# Sequence edits in a minibinder against aminodeoxychorismate/anthranilate synthase component II

The target is aminodeoxychorismate/anthranilate synthase component II from a Planctomycetota bacterium.

Target sequence: MVVIDHHDSFTYNLVQSLSRSGARVSVRLADRLSLEQLRQLNPDRLVLSPGPGAPEGATMAARAIEHYRGRIPILGVCLGHQVIARQLGASVEATGSPVHGKPEQVFHHGLGIFAALPSPFPAARYHSLAVVRETLPEQVEVVAWTSEGLVMGIGVIGEATWGVQFHPESFLTPQGNLMLELFNSGVRCQPQGTGTEPVVGQERSESGTC

Starting binder sequence: MVEIDPDSDDQPKEFLKEMRYTEEKAKEFLEEVKSGESSDEELENLLLYIIYYAIELFRSIANFFEYKREQSQ

This is the structural model for those sequences.
């Protein structure tokens, strides 16, 4: 497994969390890594760290996604999540959210990397940019959100390519280690609402969430 | 103390920058207390932010030295 580090203050909390299941983790600084050097590492999984700045500046992460997406599991965290969304054609914009340490509730329907997590669960947020939901292409599922509808997780349908806006490595995200174990398993994103069984007499709940 | 290779990465420099940031936030908190302009809730939220940030930073420092120790084996 390779972590591409965007000079994140908390990279080694993420490394520790990824290592709990016995995965061997190698860290490489994004601004000191070429695609050829990454290929020589022969990663079986790829993790794109948080970091300062906007996703447009994370050019090595963008190249790594282009080369490896659909071939190995990829997880983007915070900035890395935004790079994945942008690579897929989505917009990433300022939220005006306060820089505030209190955890927020993250809702989901138990898809993929969320399959064993309670809904909602508390998660740490340390971001000022967010993915604009309406700009996500059809092949991307919104797999987690806040009660206000802010995108907190995405998955690429048919791939083990995931992004989370929250920090699973934080001590304020107690279920984050379980989510990272599911990522490490290589679980693929399934399309939501692709079930074929009609439920006779049951009211269909449609909120526009994933 | 673990010896840091100056050619390996910039992580110790990032930790020092984050320590200075945390210090500046603590000073900001003290100015808010002295001014008397902030509510008790606003002051509590600022203090919790500083505490949570500091805990994450200390965890990251400890986990960095563990990672470097494992790489040297």
């Amino acid at each position: 497994m390779v972590v591409i580090d965007h000079h994140d203050s908390f990279t080694y909390n993420l490394v520790q969390s990824l290592s709990r299941s016995g995965a061997r983790v190698s860290v490489r600084l994004a601004d000191r890594l070429s695609l050829e050097q990454l290929r020589q590492l022969n990663p079986d999984r790829l993790v794109l760290s948080p970091g300062p700045g906007a996703p447009e500046g994370a050019t090595m992460a963008a190249r790594a996604i282009e080369h490896y997406r659909g071939r190995i599991p990829i997880l983007g965290v915070c900035l890395g999540h935004q790079v994945i969304a942008r690579q897929l054609g989505a917009s990433v914009e300022a939220t005006g959210s306060p820089v505030h340490g209190k955890p927020e509730q993250v809702f989901h329907h138990g898809l993929g990397i969320f399959a064993a997590l309670p809904s909602p669960f508390p998660a740490a947020r340390y971001h000022s940019l967010a993915v604009v939901r309406e700009t996500l292409p059809e092949q991307v599922e919104v797999v987690a959100w806040t009660s206000e509808g802010l995108v907190m997780g995405i998955g690429v349908i048919g791939e083990a390519t995931w992004g989370v806006q929250f920090h699973p490595e934080s001590f304020l995200t107690p279920q984050g280690n379980l989510m990272l174990e599911l990522f490490n398993s290589g679980v693929r994103c399934q399309p939501q609402g692709t079930g074929t069984e009609p439920v006779v007499g049951q009211e269909r709940s449609e909120s526009g969430t994933c | 103390m673990v010896e840091i290779d100056p050619d390996s990465d910039d992580q110790p420099k990032e930790f020092l920058k984050e320590m200075r940031y945390t210090e500046e936030k603590a000073k900001e908190f003290l100015e808010e207390v002295k001014s008397g302009e902030s509510s008790d809730e606003e002051l509590e939220n600022l203090l919790l932010y500083i505490i949570y940030y500091a805990i994450e930073l200390f965890r990251s420092i400890a986990n960095f030295f563990e990672y470097k120790r494992e790489q040297s084996q």

All structures and all effects of sequence changes are inferred from computational predictions, not measured.

## Y52R and E56L

Together, Y52R and E56L are expected to reduce affinity relative to the starting design, the first incumbent. In the binder's second helix, E56 hydrogen-bonds to target N13, S170 and the F171 backbone. Leucine still packs here, but its side chain cannot make these bonds, while R52 loses the tyrosine's contact with target G101. Either edit could be responsible.

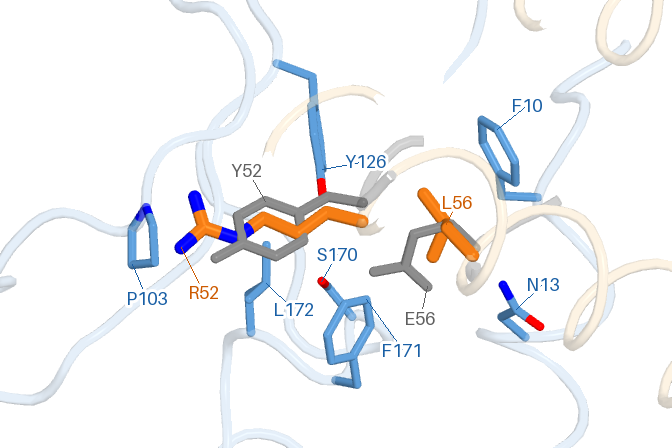
E56L and Y52R near target F10, N13, S170 and F171, with old side chains gray, new ones orange and target residues blue. Each close-up shows one of several predicted models, with close polar atoms joined by dashes; the text goes by what most predictions agree on, which may be fewer bonds.

## R59N

Predicted affinity is essentially unchanged by R59N, and the incumbent stays. Binder R59 lies against target N13 and F171 and hydrogen-bonds to the E169 backbone. The shorter asparagine only grazes N13 and F171, suggesting that the arginine's contacts are dispensable.

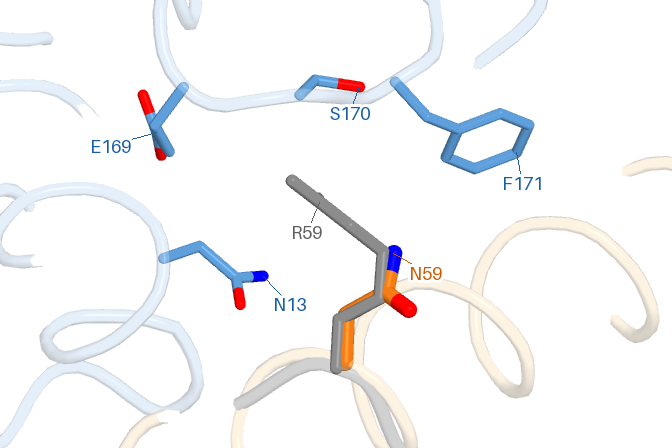
R59N beside target N13, E169, S170 and F171.

## Q11F and Y52A

The candidate carrying Q11F and Y52A is expected to match the incumbent's affinity and is not kept. Binder position 11 loses contact with target Y12, and A52 retains target F171 but not G101 or L172. A new hydrogen bond from binder E14 to target H7 may compensate.

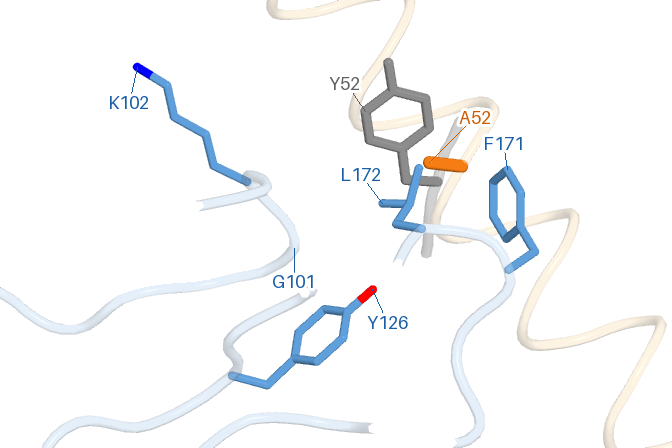
Y52A with target G101, F171 and L172.

## L57F

L57F is expected to reduce affinity. Either side chain at this second-helix position only brushes target F10, so the ring adds little. Meanwhile, binder D10, Q11 and E18 lose interactions with target R32, Y12 and S9, respectively, perhaps because the added bulk disturbs the first helix.

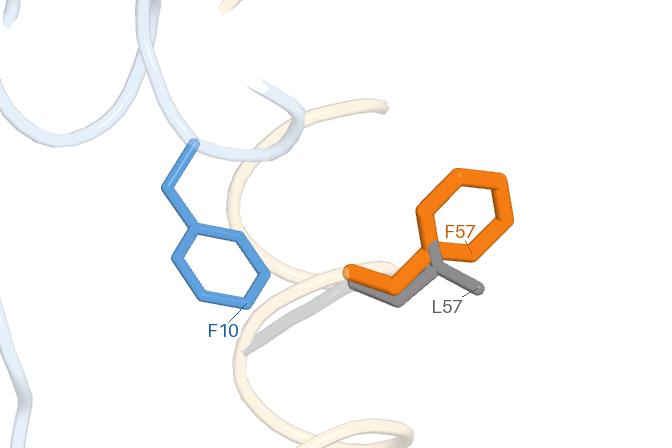
L57F next to target F10.

## I55N and E56K

A large reduction in affinity is predicted for I55N with E56K. The candidate cannot be placed reliably on the target, so its contacts are unknown. Plausibly, asparagine is a poor substitute for isoleucine against target F171, and lysine cannot accept hydrogen bonds as binder E56 does.

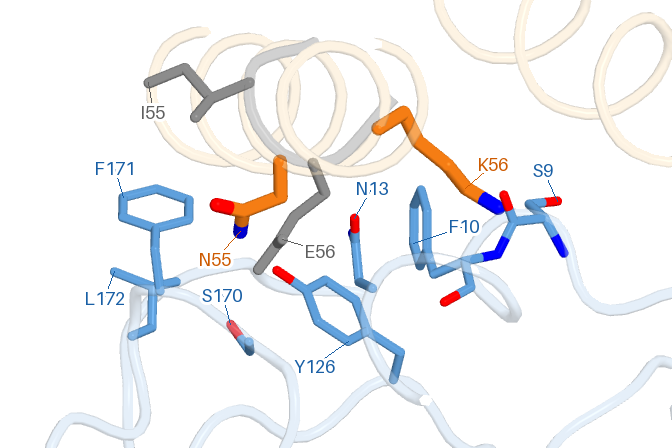
E56K and I55N laid onto the incumbent's pose, near target F10, N13, S170 and F171.

## E18R and R59Q

Combining E18R with R59Q leaves expected affinity about level, and neither is retained. Binder position 18 trades its hydrogen bond to target S9 for one to the D8 backbone and packing against H7, while Q59 keeps only target N13. The binder shifts and its N-terminus pairs with the backbone of target V25, possibly offsetting two hydrogen bonds lost by binder E56.

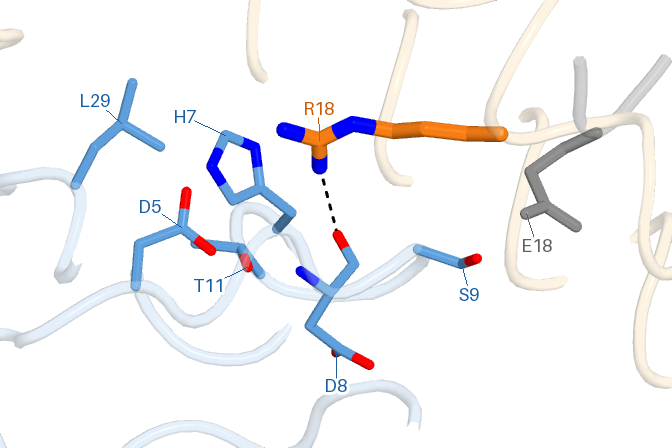
E18R among target H7, D8 and S9.

## Y49F

Y49F is expected to enhance affinity, and this candidate becomes the incumbent. Both rings pack from the second helix against target H100, so the contacts do not explain the gain. One possibility is that removing the hydroxyl avoids the cost of partly burying a polar group.

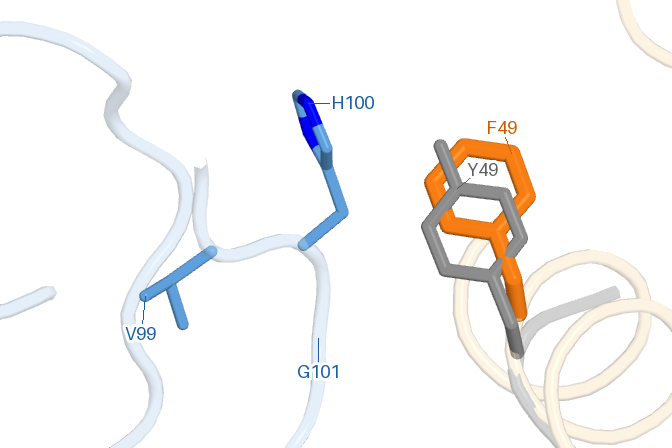
Y49F beside target V99, H100 and G101.

## Y53M

Against the new incumbent, Y53M is predicted to reduce affinity. Methionine preserves packing with target F10 and also reaches Y126, but binder D10 and Q11 lose target R32 and Y12. A rigid aromatic ring may support the interface better than a flexible chain.

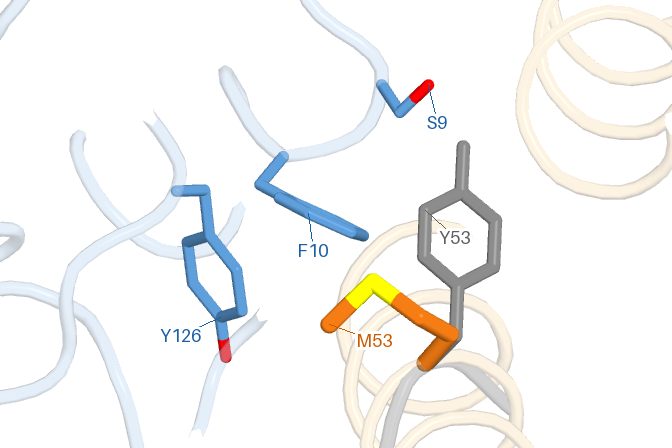
Y53M with target S9, F10 and Y126.

## E18F and F49L

Expected affinity falls sharply with E18F and F49L. Binder F18 cannot reproduce the glutamate's hydrogen bond to target S9 and finds no stable partner, while L49 scarcely reaches target H100 and G101. The pose moves, and binder D10 and Q11 disengage. Loosening both helices at once may explain the size of the loss.

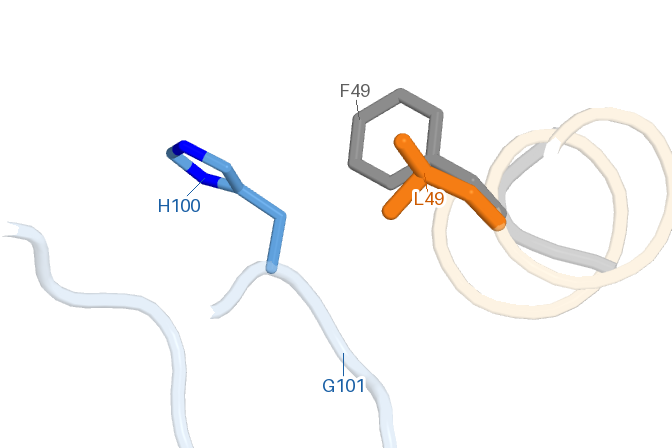
F49L near target H100 and G101.

## Q71F

Q71F has no appreciable predicted effect on affinity and is set aside. Near the binder's C-terminus, glutamine skims target V25, whereas phenylalanine makes no persistent contact. The binder's N-terminus gains backbone pairing with V25, but losses elsewhere, including the bond from binder Y67 to target V27, may cancel the benefit.

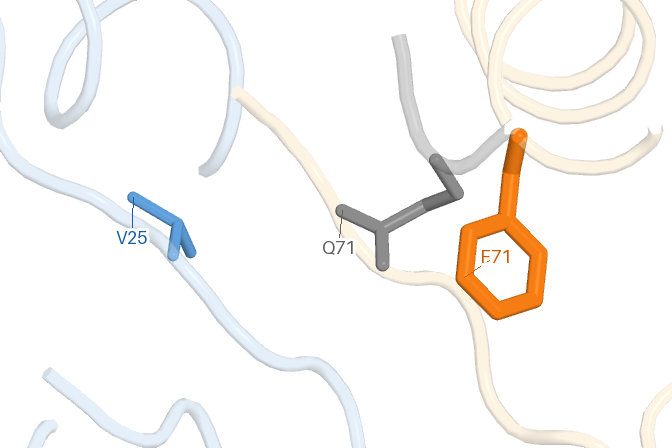
Q71F beside target V25.

## I55L and E56Y

Pairing I55L with E56Y is expected to reduce affinity. Binder L55 still rests on target F171. Y56 packs broadly and hydrogen-bonds to target E169, but gives up the glutamate's side-chain bonds to N13, S170 and F171. Extra packing seems not to replace that polar network, although the two edits are not tested separately.

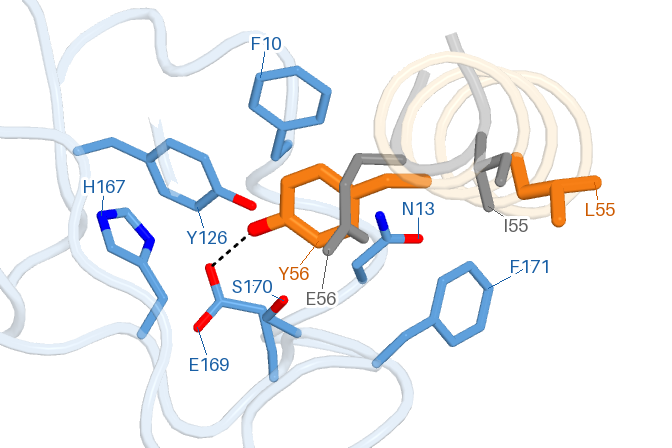
E56Y and I55L among target F10, N13, E169, S170 and F171.

## D10E and E14L

D10E and E14L are together expected to enhance affinity, and both join Y49F in the incumbent. In the first helix, position 10 loses its salt bridge to target R32, while L14 packs against target H7, which the glutamate hardly reached. Binder M1 and E3 also form backbone hydrogen bonds with target strand residue V25, and binder V2 meets target V15. These gains may outweigh the lost salt bridge and the lost contacts of binder R59 with target F171 and binder Y67 with target V27. Neither edit can be credited alone.

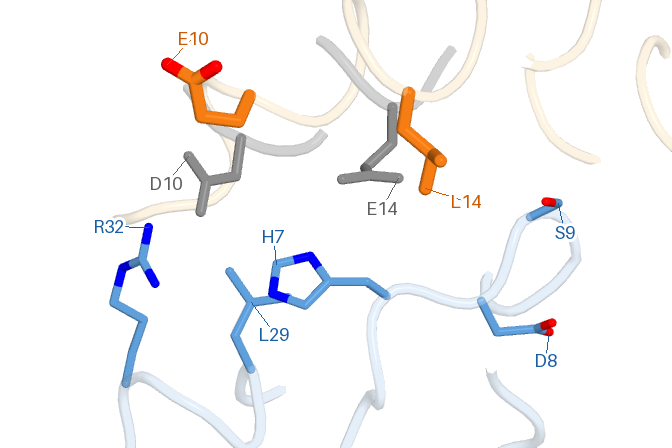
E14L and D10E near target H7, L29 and R32.

## M1Q

With M1Q, predicted affinity holds steady, so the incumbent remains. The binder's first residue bonds to target V25 through its backbone, which glutamine supplies just as methionine does. A new salt bridge between binder E44 and target K102 brings no evident net gain.

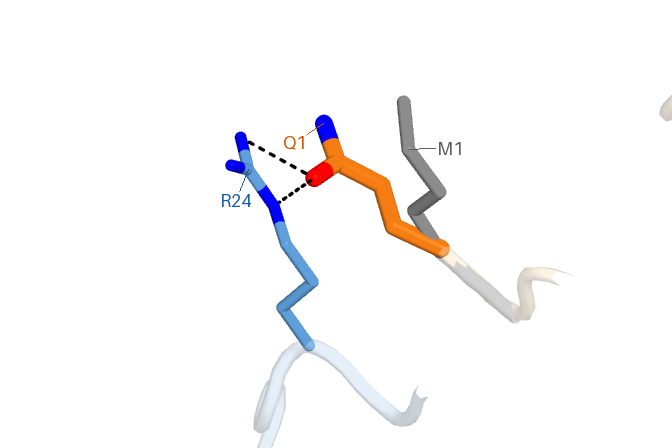
M1Q next to target R24.

## E56D

E56D is expected to preserve affinity without improving it, and is not adopted. The shorter carboxylate keeps the hydrogen bonds to target S170 and the F171 backbone, and swaps the side-chain bond to N13 for one to Y126. An acidic group thus appears to matter more here than its exact reach.

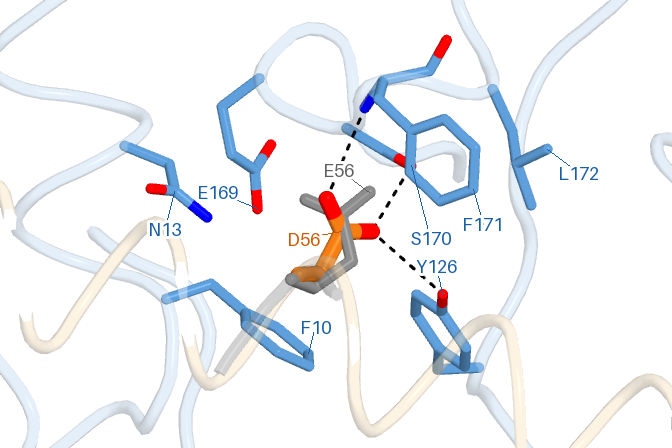
E56D with target N13, Y126, S170 and F171.

## Q11L

The single edit Q11L is expected to reduce affinity greatly. Leucine loses the glutamine's packing against target Y12, and binder V2, E3 and I4 lose contacts with target V15, V27 and Y12, respectively. Q11 may help seat the N-terminal loop. This could explain why Q11F was tolerated alongside Y52A, in a design whose loop was not yet engaged.

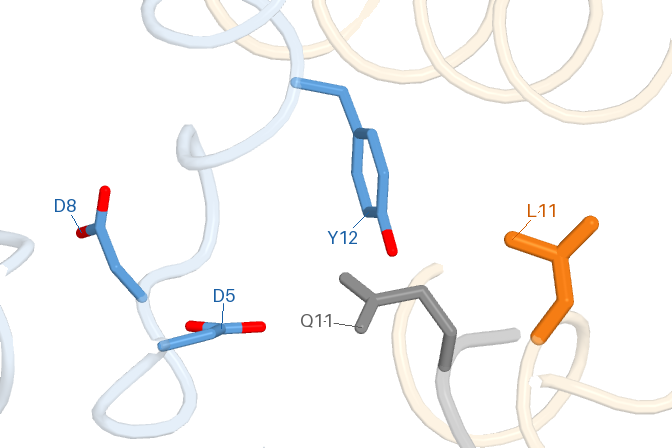
Q11L near target D5, D8 and Y12.

## Y67F

Little change in affinity is predicted for Y67F, which is not carried forward. The ring keeps its packing with target Y12 and Q16 and adds V15. Binder Y67 no longer hydrogen-bonds to target V27 in the incumbent, so its hydroxyl is probably expendable.

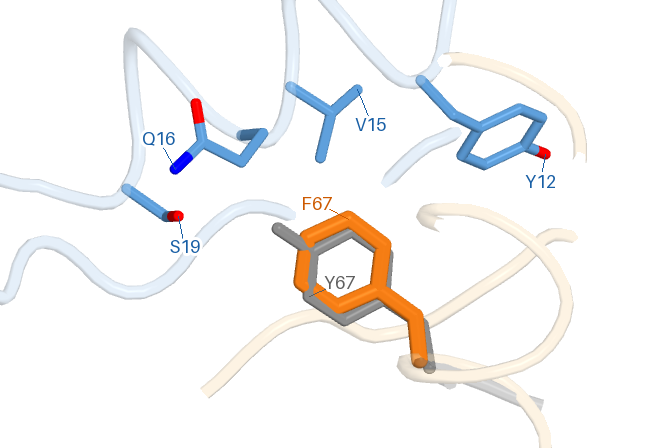
Y67F beside target Y12, V15, Q16 and S19.

## D5E and E56D

The combination of D5E and E56D is expected to reduce affinity. Binder D5 pairs with the backbone of target V27, packs against R28 and L29, and hydrogen-bonds to the L29 backbone. E5 holds none of these contacts, and the loop's pairing with target V25 also disappears. Because D56 keeps most of the glutamate's contacts and was neutral alone, the longer side chain at position 5 is the likely cause.

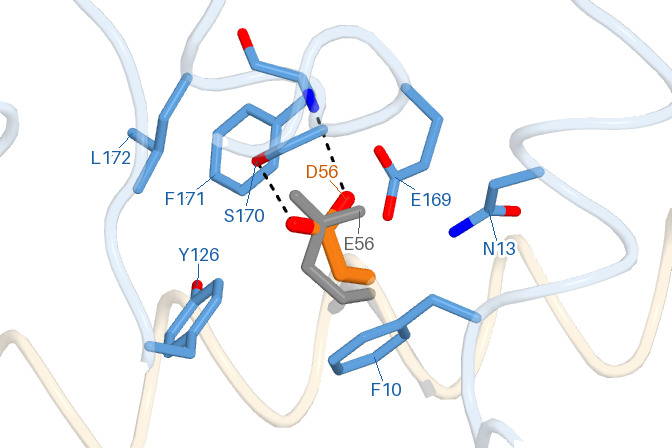
E56D among target F10, N13, S170 and F171.

## Final design and what the predictions favor

The best design carries D10E, E14L and Y49F, and is expected to have much higher affinity than the starting binder.

Final sequence: MVEIDPDSDEQPKLFLKEMRYTEEKAKEFLEEVKSGESSDEELENLLLFIIYYAIELFRSIANFFEYKREQSQ

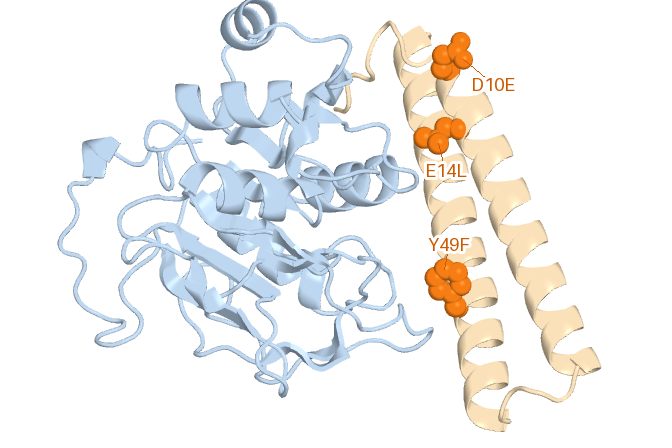
The final complex, with the target pale blue, the binder pale orange and side chains that differ from the start as orange spheres.

The predictions favor a binder helix laid across target F10, Y12, N13 and F171. At its center, binder position 56 suits glutamate or aspartate, bonded to target S170 and the F171 backbone, while binder S60 and N63 add hydrogen bonds around target N13. Nonpolar packing surrounds this polar core: binder Y53 covers target F10, I55 meets target F171, and F64 and an aromatic residue at 67 lie against target Y12. Phenylalanine is preferred to tyrosine at binder position 49, which contacts target Y126 in the final model.

They also favor an N-terminal loop paired with the target strand at V25 and V27, with a short aspartate at binder position 5. In the first helix, the favored set is Q11 against target Y12, L14 (introduced with E10) against target H7, and E18 bonded to target S9. Binder positions 1, 59 and 71 tolerate the replacements tried.

The predictions disfavor leucine at binder position 11, methionine at 53, phenylalanine at 57, and E18F combined with F49L. Every candidate lacking an acid at 56 also fares worse, though each carries a second edit. Additional contacts alone do not reliably enhance predicted affinity, particularly when they come at the expense of the central hydrogen bonds.